Biochemist: The target is a bacterial uroporphyrinogen decarboxylase (URO-D) domain-containing protein.

Target sequence: MAGDVYRPSGFWCPFFHYVADFFGMENYFVKMYTHPEVVHAVTRHVVDFHLEANRRFFAAAGDEIDAYFFGNDFGTQRGLLISREMMAEFIFPYFRQLTALAHESGYHVILHSCGSIYDVIPDLIDMGVDALHPLQARAANMEAERLAADFGGELAFIGGIDTQDLLVNGKPDDISADVERIKRLLGPRLVVSPSHEAVLPNVSPRNLLAMAQAARR

Starting nanobody, numbered sequentially along the chain: EVQLVESGGGVVQPGGSLRLSCAASGFTFSKRNMSWVRQAPGKGPEWVSYIYHDGDLTRYADSVKGRFTISRDNSKNTLYLQMNSLRPEDTALYYCAKPTYRDELGEYDLSSQGTLVTVSS

Predicted starting complex, target first:
Amino acid sequence: MAGDVYRPSGFWCPFFHYVADFFGMENYFVKMYTHPEVVHAVTRHVVDFHLEANRRFFAAAGDEIDAYFFGNDFGTQRGLLISREMMAEFIFPYFRQLTALAHESGYHVILHSCGSIYDVIPDLIDMGVDALHPLQARAANMEAERLAADFGGELAFIGGIDTQDLLVNGKPDDISADVERIKRLLGPRLVVSPSHEAVLPNVSPRNLLAMAQAARR
Amino acid sequence: EVQLVESGGGVVQPGGSLRLSCAASGFTFSKRNMSWVRQAPGKGPEWVSYIYHDGDLTRYADSVKGRFTISRDNSKNTLYLQMNSLRPEDTALYYCAKPTYRDELGEYDLSSQGTLVTVSS
């Protein structure tokens, strides 16, 4: 718990979302089949901008930061937004460029991706993701027991505390017990945090305090 | 702790066949994608083939398509490469590897011994 502050930073490149917003999500999916060269051209332009921005930032930041932290939400509560095959063609080639730049600059990579991304965790590891944020505890196949069994030696985790039910409806003792369970399962490669970036307004301050106190122990 | 042990190499004539094996330990094999990489004498490493963790997707270098088949048995933590219609240019030290982001750079961590395949008359 105590020790040096871990300092993630960098310009987020949510290129999946920028490109999806450019086309409209339904049209984006259609264009992947009908005009793949156009999808690649747009994606390349967005990613090239962020590669240059981060290259300049990392050169200036040097050893003042420890990790590149960026986000692309690939999942819903139930699964991936697009197939693994489509991700392999339209996402992964650009994703690798961002992670390679960070690693070449001496940084770890933290990926923010909400939802159930279980089916592509092996690919995320291959592409150089060192830690996942946030673990969405109630998203399909994202329970801590499964992640520990399948990936516990290869990936670090940030999150894991259920913001949709436990933090809203649980008691402080329930929160503390769940934090201890997750710490046992994921070990020193866990940073305890809510499973969503946004803490819902109906989460009691007592429950947030219980989570923070259990994480610090 | 991670160990990859290749076997099955040998000397064969052109047109012959070999099946390479790779025994894996120290990681959850069934949840990692895997590759074969080869290194010919005096040359840099060359990616040969890739297989998805559940076996559902395979990829091959153009130079080996139609002749080589990658497969895996997750119950035995073993990766395979069936090599048919072998040619002298397939002569190389063959390694299995976990894919990394450096693969696009041609940079491979080939810390295992590999298994030597020699194709010659």

All structures and binding effects here are computed predictions, not experimental measurements.

What happens in the first trial, with the binder edit Arg32→Trp?

Structural biologist: Computed binding goes down. Arg32, in the binder's CDR1 loop, forms salt bridges with target Asp126 and Glu154, whereas the tryptophan variant cannot be placed reliably. A bulky neutral ring probably suits those acids poorly. The starting design remains the current lead.

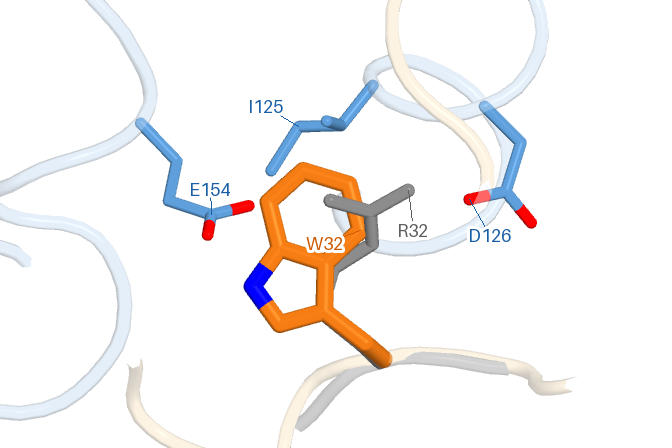
Arg32→Trp overlaid on the earlier pose, with the old side chain gray, the new one orange, and target Ile125, Asp126 and Glu154 blue. Dashes in these pictures mark polar contacts in a single prediction; the discussion ignores those that don't recur across predictions.

Biochemist: What about Tyr101→Asp, in CDR3?

Structural biologist: That is predicted to be severely damaging. Tyr101 rests against target Ala100, His103 and Met127, and its backbone hydrogen-bonds to that of Asp126. The variant has no convincing binding mode, perhaps because aspartate removes the ring and brings negative charge toward an acidic surface.

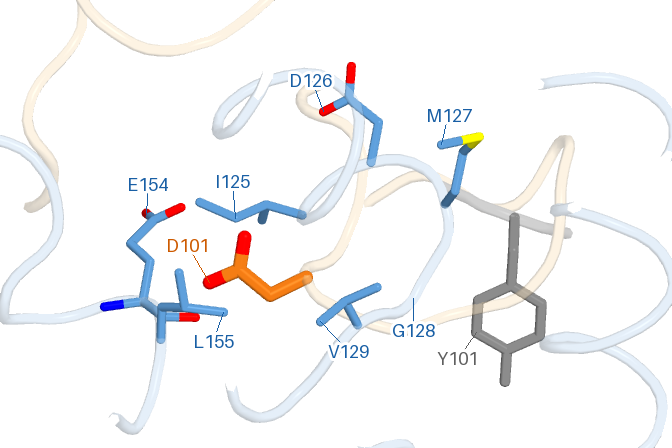
Tyr101→Asp overlaid on the earlier pose, near target Asp126, Met127, Gly128 and Glu154.

Biochemist: And Thr100→Gly/Asp103→Gly, in the same loop?

Structural biologist: Computed binding drops sharply. Thr100 only grazes target Asp126 and Asp103 has no lasting partner, so lost contacts hardly explain why the variant's placement becomes uncertain. The glycines may make the loop too flexible.

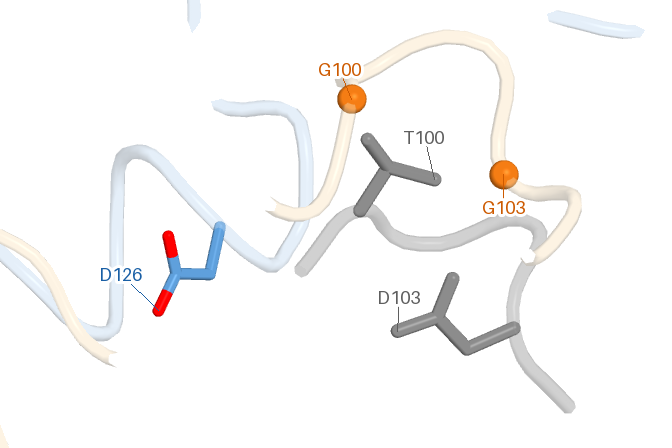
Thr100→Gly/Asp103→Gly, shown with target Asp126.

Biochemist: How does Tyr101→Trp/Glu104→Tyr fare?

Structural biologist: The pair is predicted to be advantageous and becomes the current lead. Trp101 keeps the backbone bond to target Asp126 and the packing against Ala100 and His103, while trading Met127 for the target's Glu104 and Gly128. At binder position 104, glutamate touches only target Arg96, but tyrosine also covers Gln97 and Ala100. Binder Leu105 now meets target Glu104 too. Broader rings plausibly cover this helix better, though the trial cannot divide the credit.

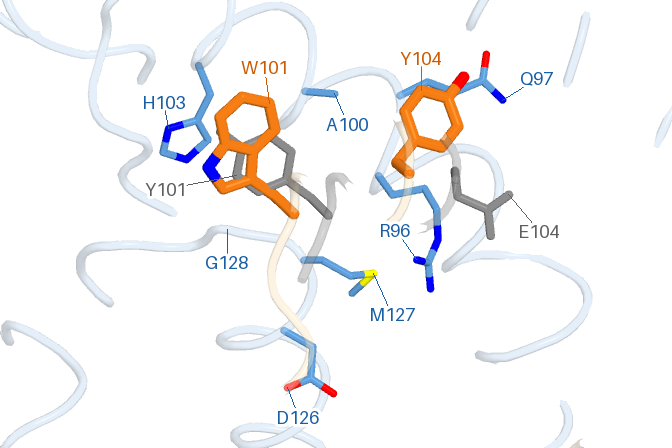
Tyr101→Trp/Glu104→Tyr beside target Arg96, Gln97, Ala100, His103 and Asp126.

Biochemist: On that background, what does Asp56→Tyr do in CDR2?

Structural biologist: It is predicted to be tolerated, with binding about the same. Asp56 forms a salt bridge with target Arg84, while the tyrosine finds no consistent partner, so that bridge appears dispensable. The edit is not carried forward.

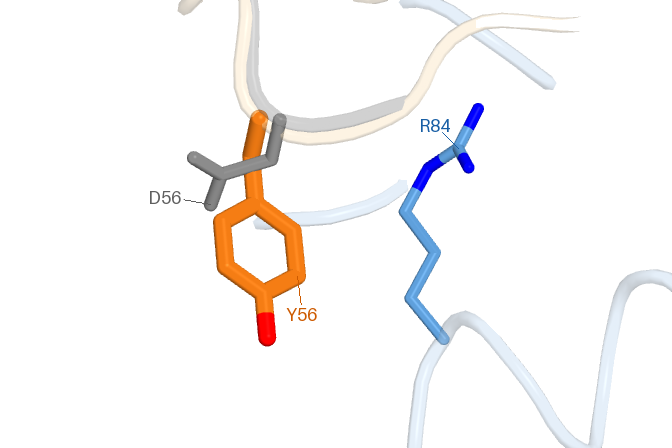
Asp56→Tyr, shown with target Arg84.

Biochemist: What comes of Arg32→His/Asp56→Met?

Structural biologist: Computed binding goes far down, and no dependable complex emerges. The edits remove the side chains that bridge to target Asp126 and Glu154 from position 32, and to Arg84 from position 56. The earlier single edits make losing arginine the likelier cause, since histidine is shorter and mostly neutral, but neither replacement is examined alone.

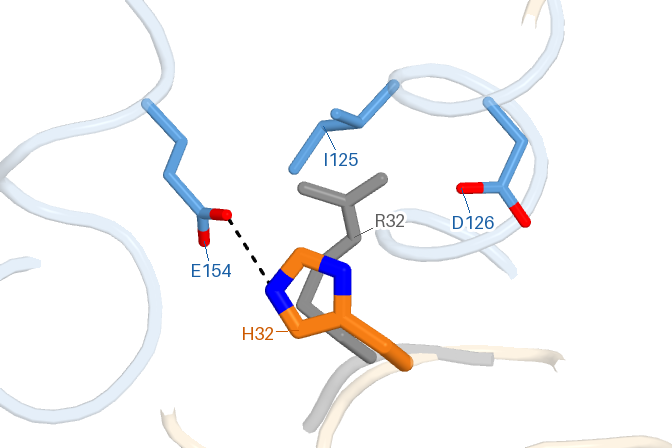
Arg32→His with target Ile125, Asp126 and Glu154.

Biochemist: And Tyr104→Ile/Leu105→Pro?

Structural biologist: This combination is predicted to be highly damaging. In the current lead, Tyr104 lies across target Arg96, Gln97 and Ala100, and Leu105 touches target Glu104. The variant has no trustworthy placement. Isoleucine lacks the flat ring and proline restricts the backbone, so either could disturb the loop's fit against the helix.

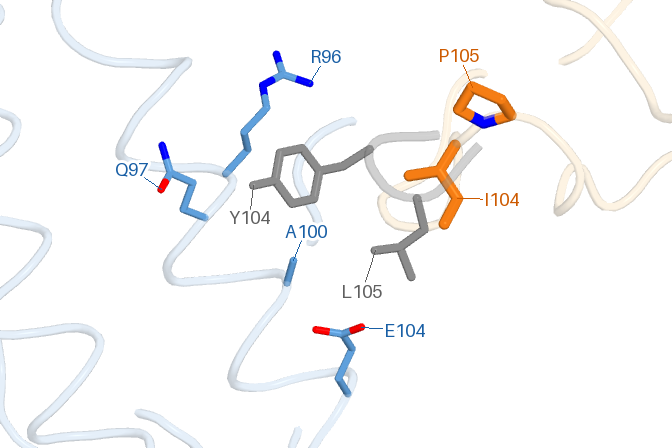
Tyr104→Ile/Leu105→Pro superimposed on the earlier pose, with target Arg96, Gln97, Ala100 and Glu104.

Biochemist: What is the result of Asp54→Glu/Leu105→Asn?

Structural biologist: Computed binding holds steady, so the current lead stays. Glu54 preserves the salt bridge to target Arg84, and Asn105 replaces leucine's packing against target Glu104 with a hydrogen bond. Binder His53 loses its hydrogen bond to Arg84. Both edited positions keep their partners, which may be why little changes.

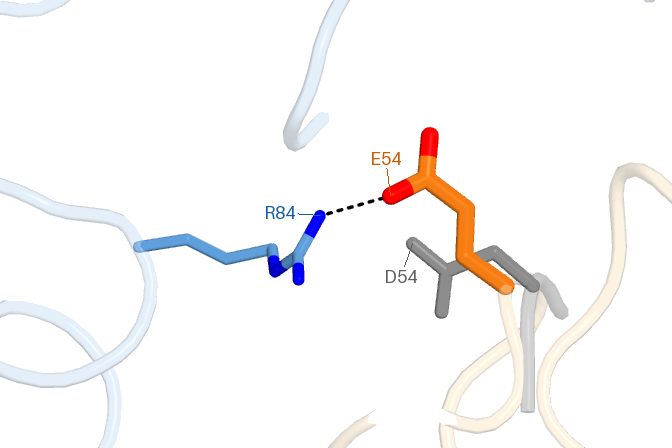
Asp54→Glu next to target Arg84.

Biochemist: How about Pro99→His, near the start of CDR3?

Structural biologist: Computed binding falls steeply. Pro99 sits against target Asp126, and with histidine the binder's position is unresolved. Proline's compact, rigid ring may both fit this spot and set the path of the loop.

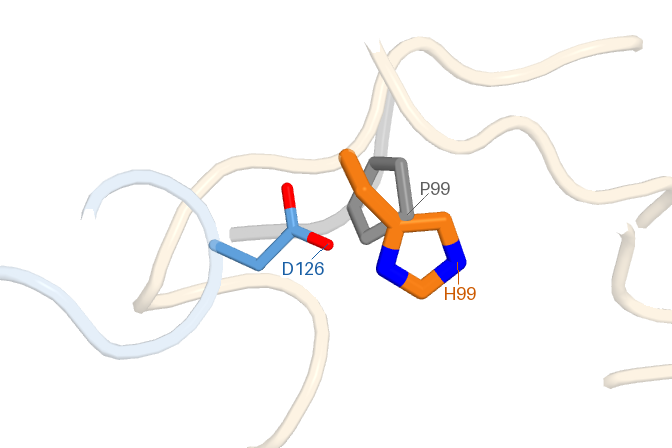
Pro99→His overlaid on the earlier pose beside target Asp126.

Biochemist: Back in CDR2, what does Tyr52→Arg give?

Structural biologist: The edit is predicted to be tolerated, without displacing the current lead. Like tyrosine, arginine leans against target Arg84. It brings like charges together but also forms a salt bridge with target Glu85, and those effects may roughly cancel.

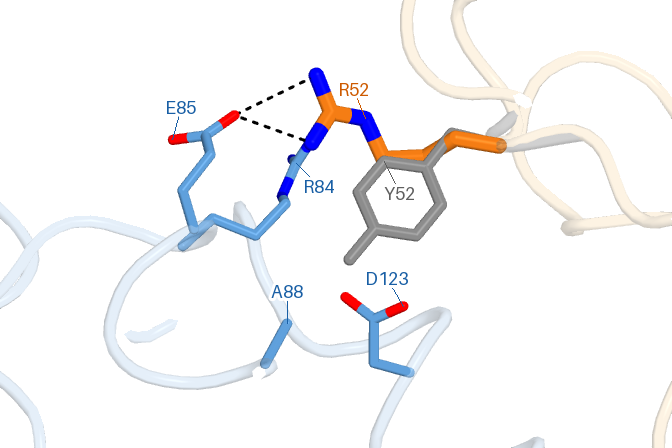
Tyr52→Arg among target Arg84, Glu85, Ala88 and Asp123.

Biochemist: And Lys31→Asn/Tyr104→Phe?

Structural biologist: Together they are predicted to be very damaging. Lys31 hydrogen-bonds to target Tyr118, whereas asparagine bonds to the backbone of Asp150; both touch Asp150 and Phe151. Phe104 retains tyrosine's packing partners, and binder Trp101 gains target Met127. These modest shifts do not readily explain so large a loss. The lysine's charge, the tyrosine's hydroxyl or both could matter.

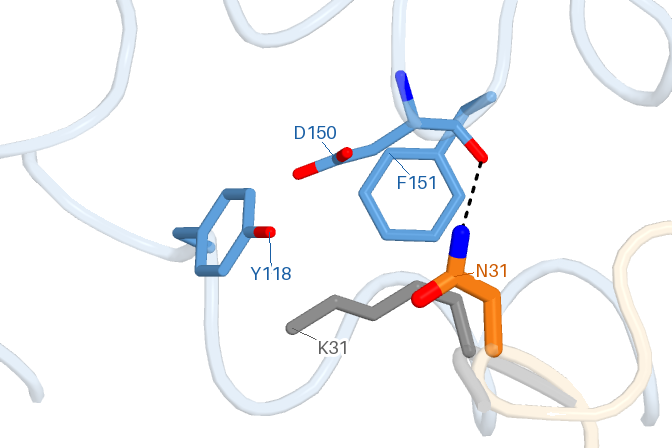
Lys31→Asn with target Tyr118, Asp150 and Phe151.

Biochemist: What happens with Tyr52→Ile?

Structural biologist: Computed binding goes down a long way. Tyrosine lies against target Arg84, but the isoleucine variant yields no credible arrangement. Since arginine is accepted here, a ring seems unnecessary; the position may need reach, or may resist branching close to the backbone.

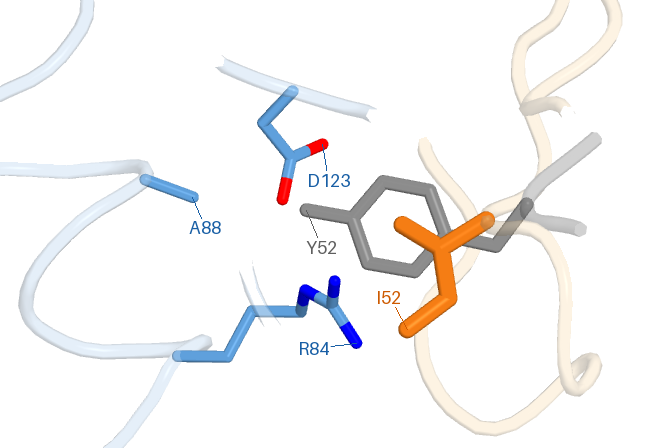
Tyr52→Ile near target Arg84, Ala88 and Asp123.

Biochemist: And next door, His53→Tyr?

Structural biologist: Computed binding goes up, and Tyr53 joins the current lead. It keeps histidine's hydrogen bond to target Arg84 and its contact with Pro122, and adds a hydrogen bond to the backbone of Asp119. The longer side chain seems to reach a new polar partner without giving up ring packing. Elsewhere, binder Trp101 picks up target Met127.

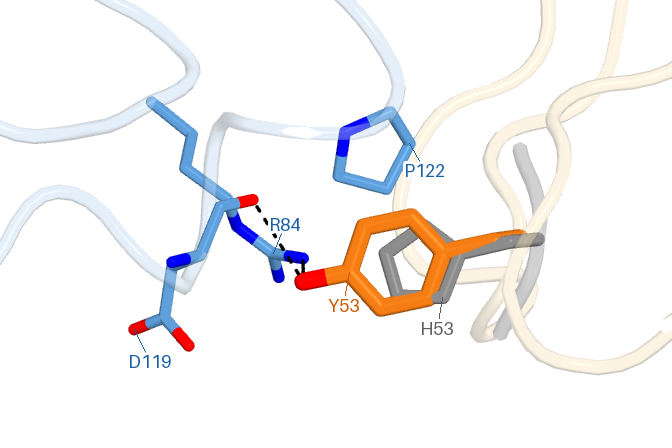
His53→Tyr with target Arg84, Asp119 and Pro122.

Biochemist: What does the reversion Trp101→Tyr do now?

Structural biologist: It is predicted to be strongly damaging. Tyrosine keeps the backbone bond to target Asp126 and most of the packing, but no longer reaches target Glu104. The binder shifts, and its Tyr104 loses target Ala100. This isolates a contribution from tryptophan, whose larger ring may hold the neighboring part of CDR3 in place.

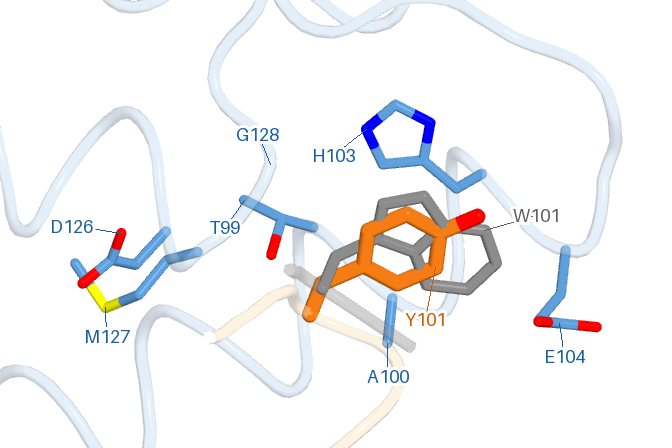
Trp101→Tyr beside target Ala100, His103, Glu104, Asp126 and Met127.

Biochemist: What about Trp101→Tyr/Tyr104→Trp, exchanging the two rings?

Structural biologist: Computed binding goes down. Position 101 loses target Ala100 and Glu104, while Trp104 touches only Arg96, giving up Gln97 and Ala100. Where the larger ring sits appears to matter, and the current lead keeps its arrangement.

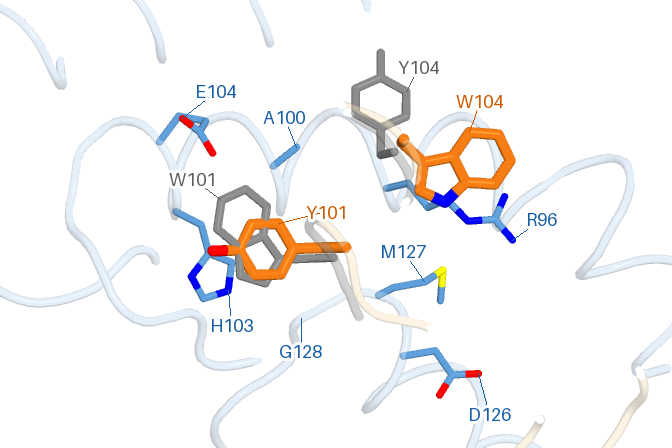
Trp101→Tyr/Tyr104→Trp with target Arg96, Ala100, His103, Glu104 and Met127.

Biochemist: How does Phe27→Arg/Tyr53→Asp come out?

Structural biologist: Predicted binding is essentially unchanged, and neither edit is kept. Phe27 just brushes target Glu154, and arginine there makes no persistent contact. Asp53 still touches target Pro122 and forms a salt bridge with Arg84, but loses the bond to Asp119. Arg84 also gains a hydrogen bond from binder Asn33 and loses its bridge to binder Asp56, suggesting a polar network that can rearrange.

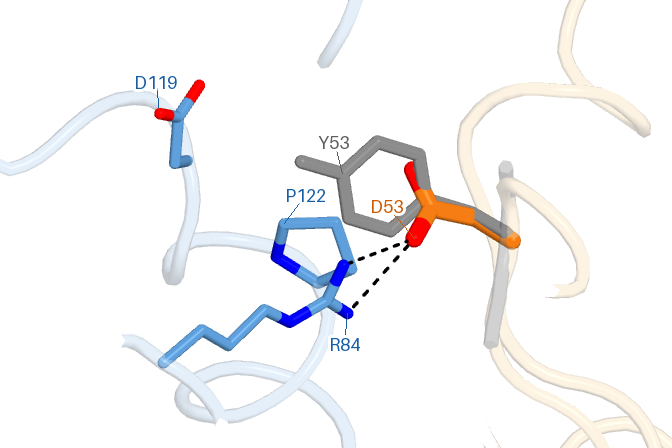
Tyr53→Asp near target Arg84, Asp119 and Pro122.

Biochemist: And Pro99→Arg/Tyr104→Glu?

Structural biologist: The pair is predicted to be severely damaging. Arg99 adds a salt bridge to target Asp126 but approaches the positive Arg96. The binder's new Glu104 bridges to Arg96 while abandoning Gln97 and Ala100. Meanwhile, binder Arg32 loses its bridge to Asp126, and Trp101 loses target Glu104. The new charge pairs apparently fail to repay what they displace.

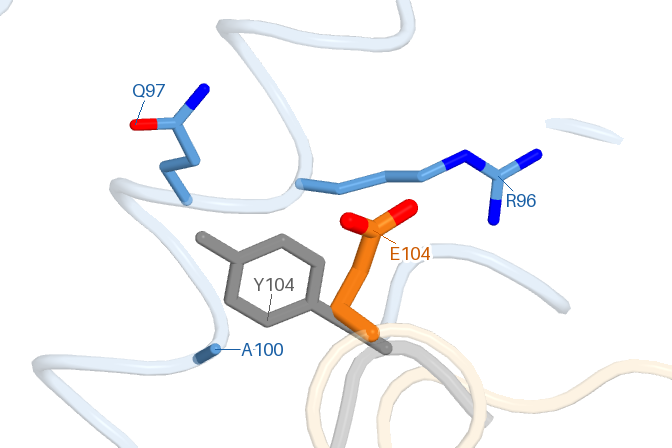
Tyr104→Glu alongside target Arg96, Gln97 and Ala100.

Biochemist: What does Asp56→Tyr/Leu105→Tyr do?

Structural biologist: Computed binding goes up, and both edits enter the current lead. Tyr56 exchanges the salt bridge with target Arg84 for packing against Arg84 and Glu85. Tyr105 keeps leucine's contact with target Glu104, hydrogen-bonds to it and also reaches Ala100. Binder Tyr52 gains a hydrogen bond to target Asp123, while Trp101 loses Met127. Asp56→Tyr alone is neutral in an earlier background, which hints at Tyr105 or the combination without settling it.

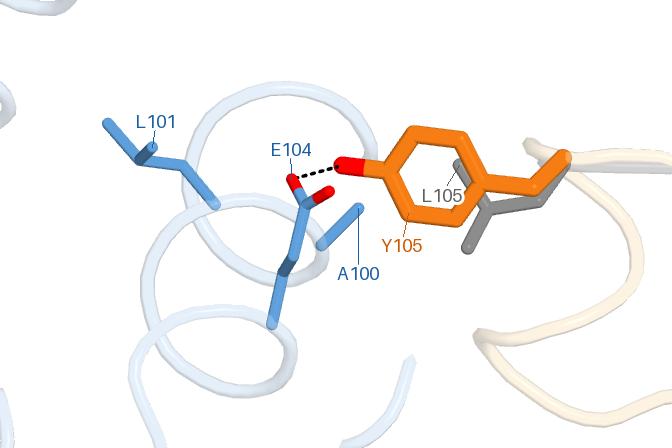
Leu105→Tyr with target Ala100, Leu101 and Glu104.

Biochemist: Which design is best overall?

Structural biologist: That one, carrying His53→Tyr/Asp56→Tyr/Tyr101→Trp/Glu104→Tyr/Leu105→Tyr. Its computed binding is far above the starting design's, and its interface is predicted with confidence.

Final sequence: EVQLVESGGGVVQPGGSLRLSCAASGFTFSKRNMSWVRQAPGKGPEWVSYIYYDGYLTRYADSVKGRFTISRDNSKNTLYLQMNSLRPEDTALYYCAKPTWRDYYGEYDLSSQGTLVTVSS

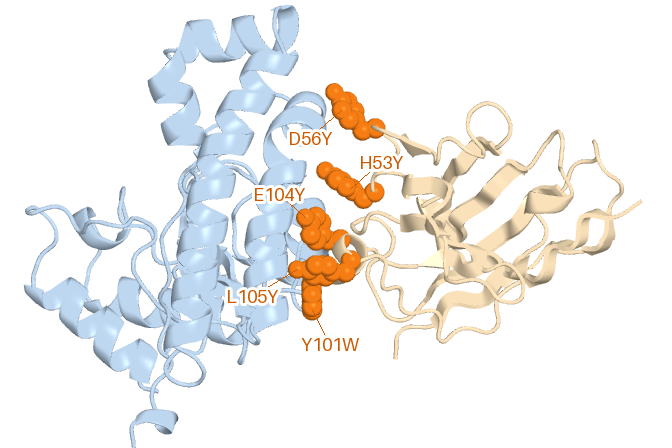
The whole final complex, with the target pale blue, the binder pale orange and side chains that differ from the start as orange spheres.

Biochemist: So what does this target want from a binder?

Structural biologist: The predictions favor positive and polar groups facing its acidic patch. Binder Arg32 bridges to target Asp126 and Glu154, Lys98 also pairs with Glu154, and Asn33 and Tyr50 hydrogen-bond to Asp123 and Asp126. Compact Pro99 is favored against Asp126. Lys31, by target Tyr118, looks worth keeping, although that evidence comes from a paired edit.

Along the target helix from Arg96 to Glu104, they favor broad aromatic side chains: tryptophan at binder position 101 most clearly, with tyrosines at 104 and 105 supported by combined edits. Around target Arg84 there is more freedom. Tyrosine is preferred to histidine at binder position 53, tyrosine or arginine serves at 52, either acid appears acceptable at 54, and 56 needs no charge.

They argue against replacing Arg32 or Pro99, shrinking Trp101, putting isoleucine at 52, or introducing glycines at both 100 and 103. They also discourage adding salt bridges at the expense of established packing and charge pairs.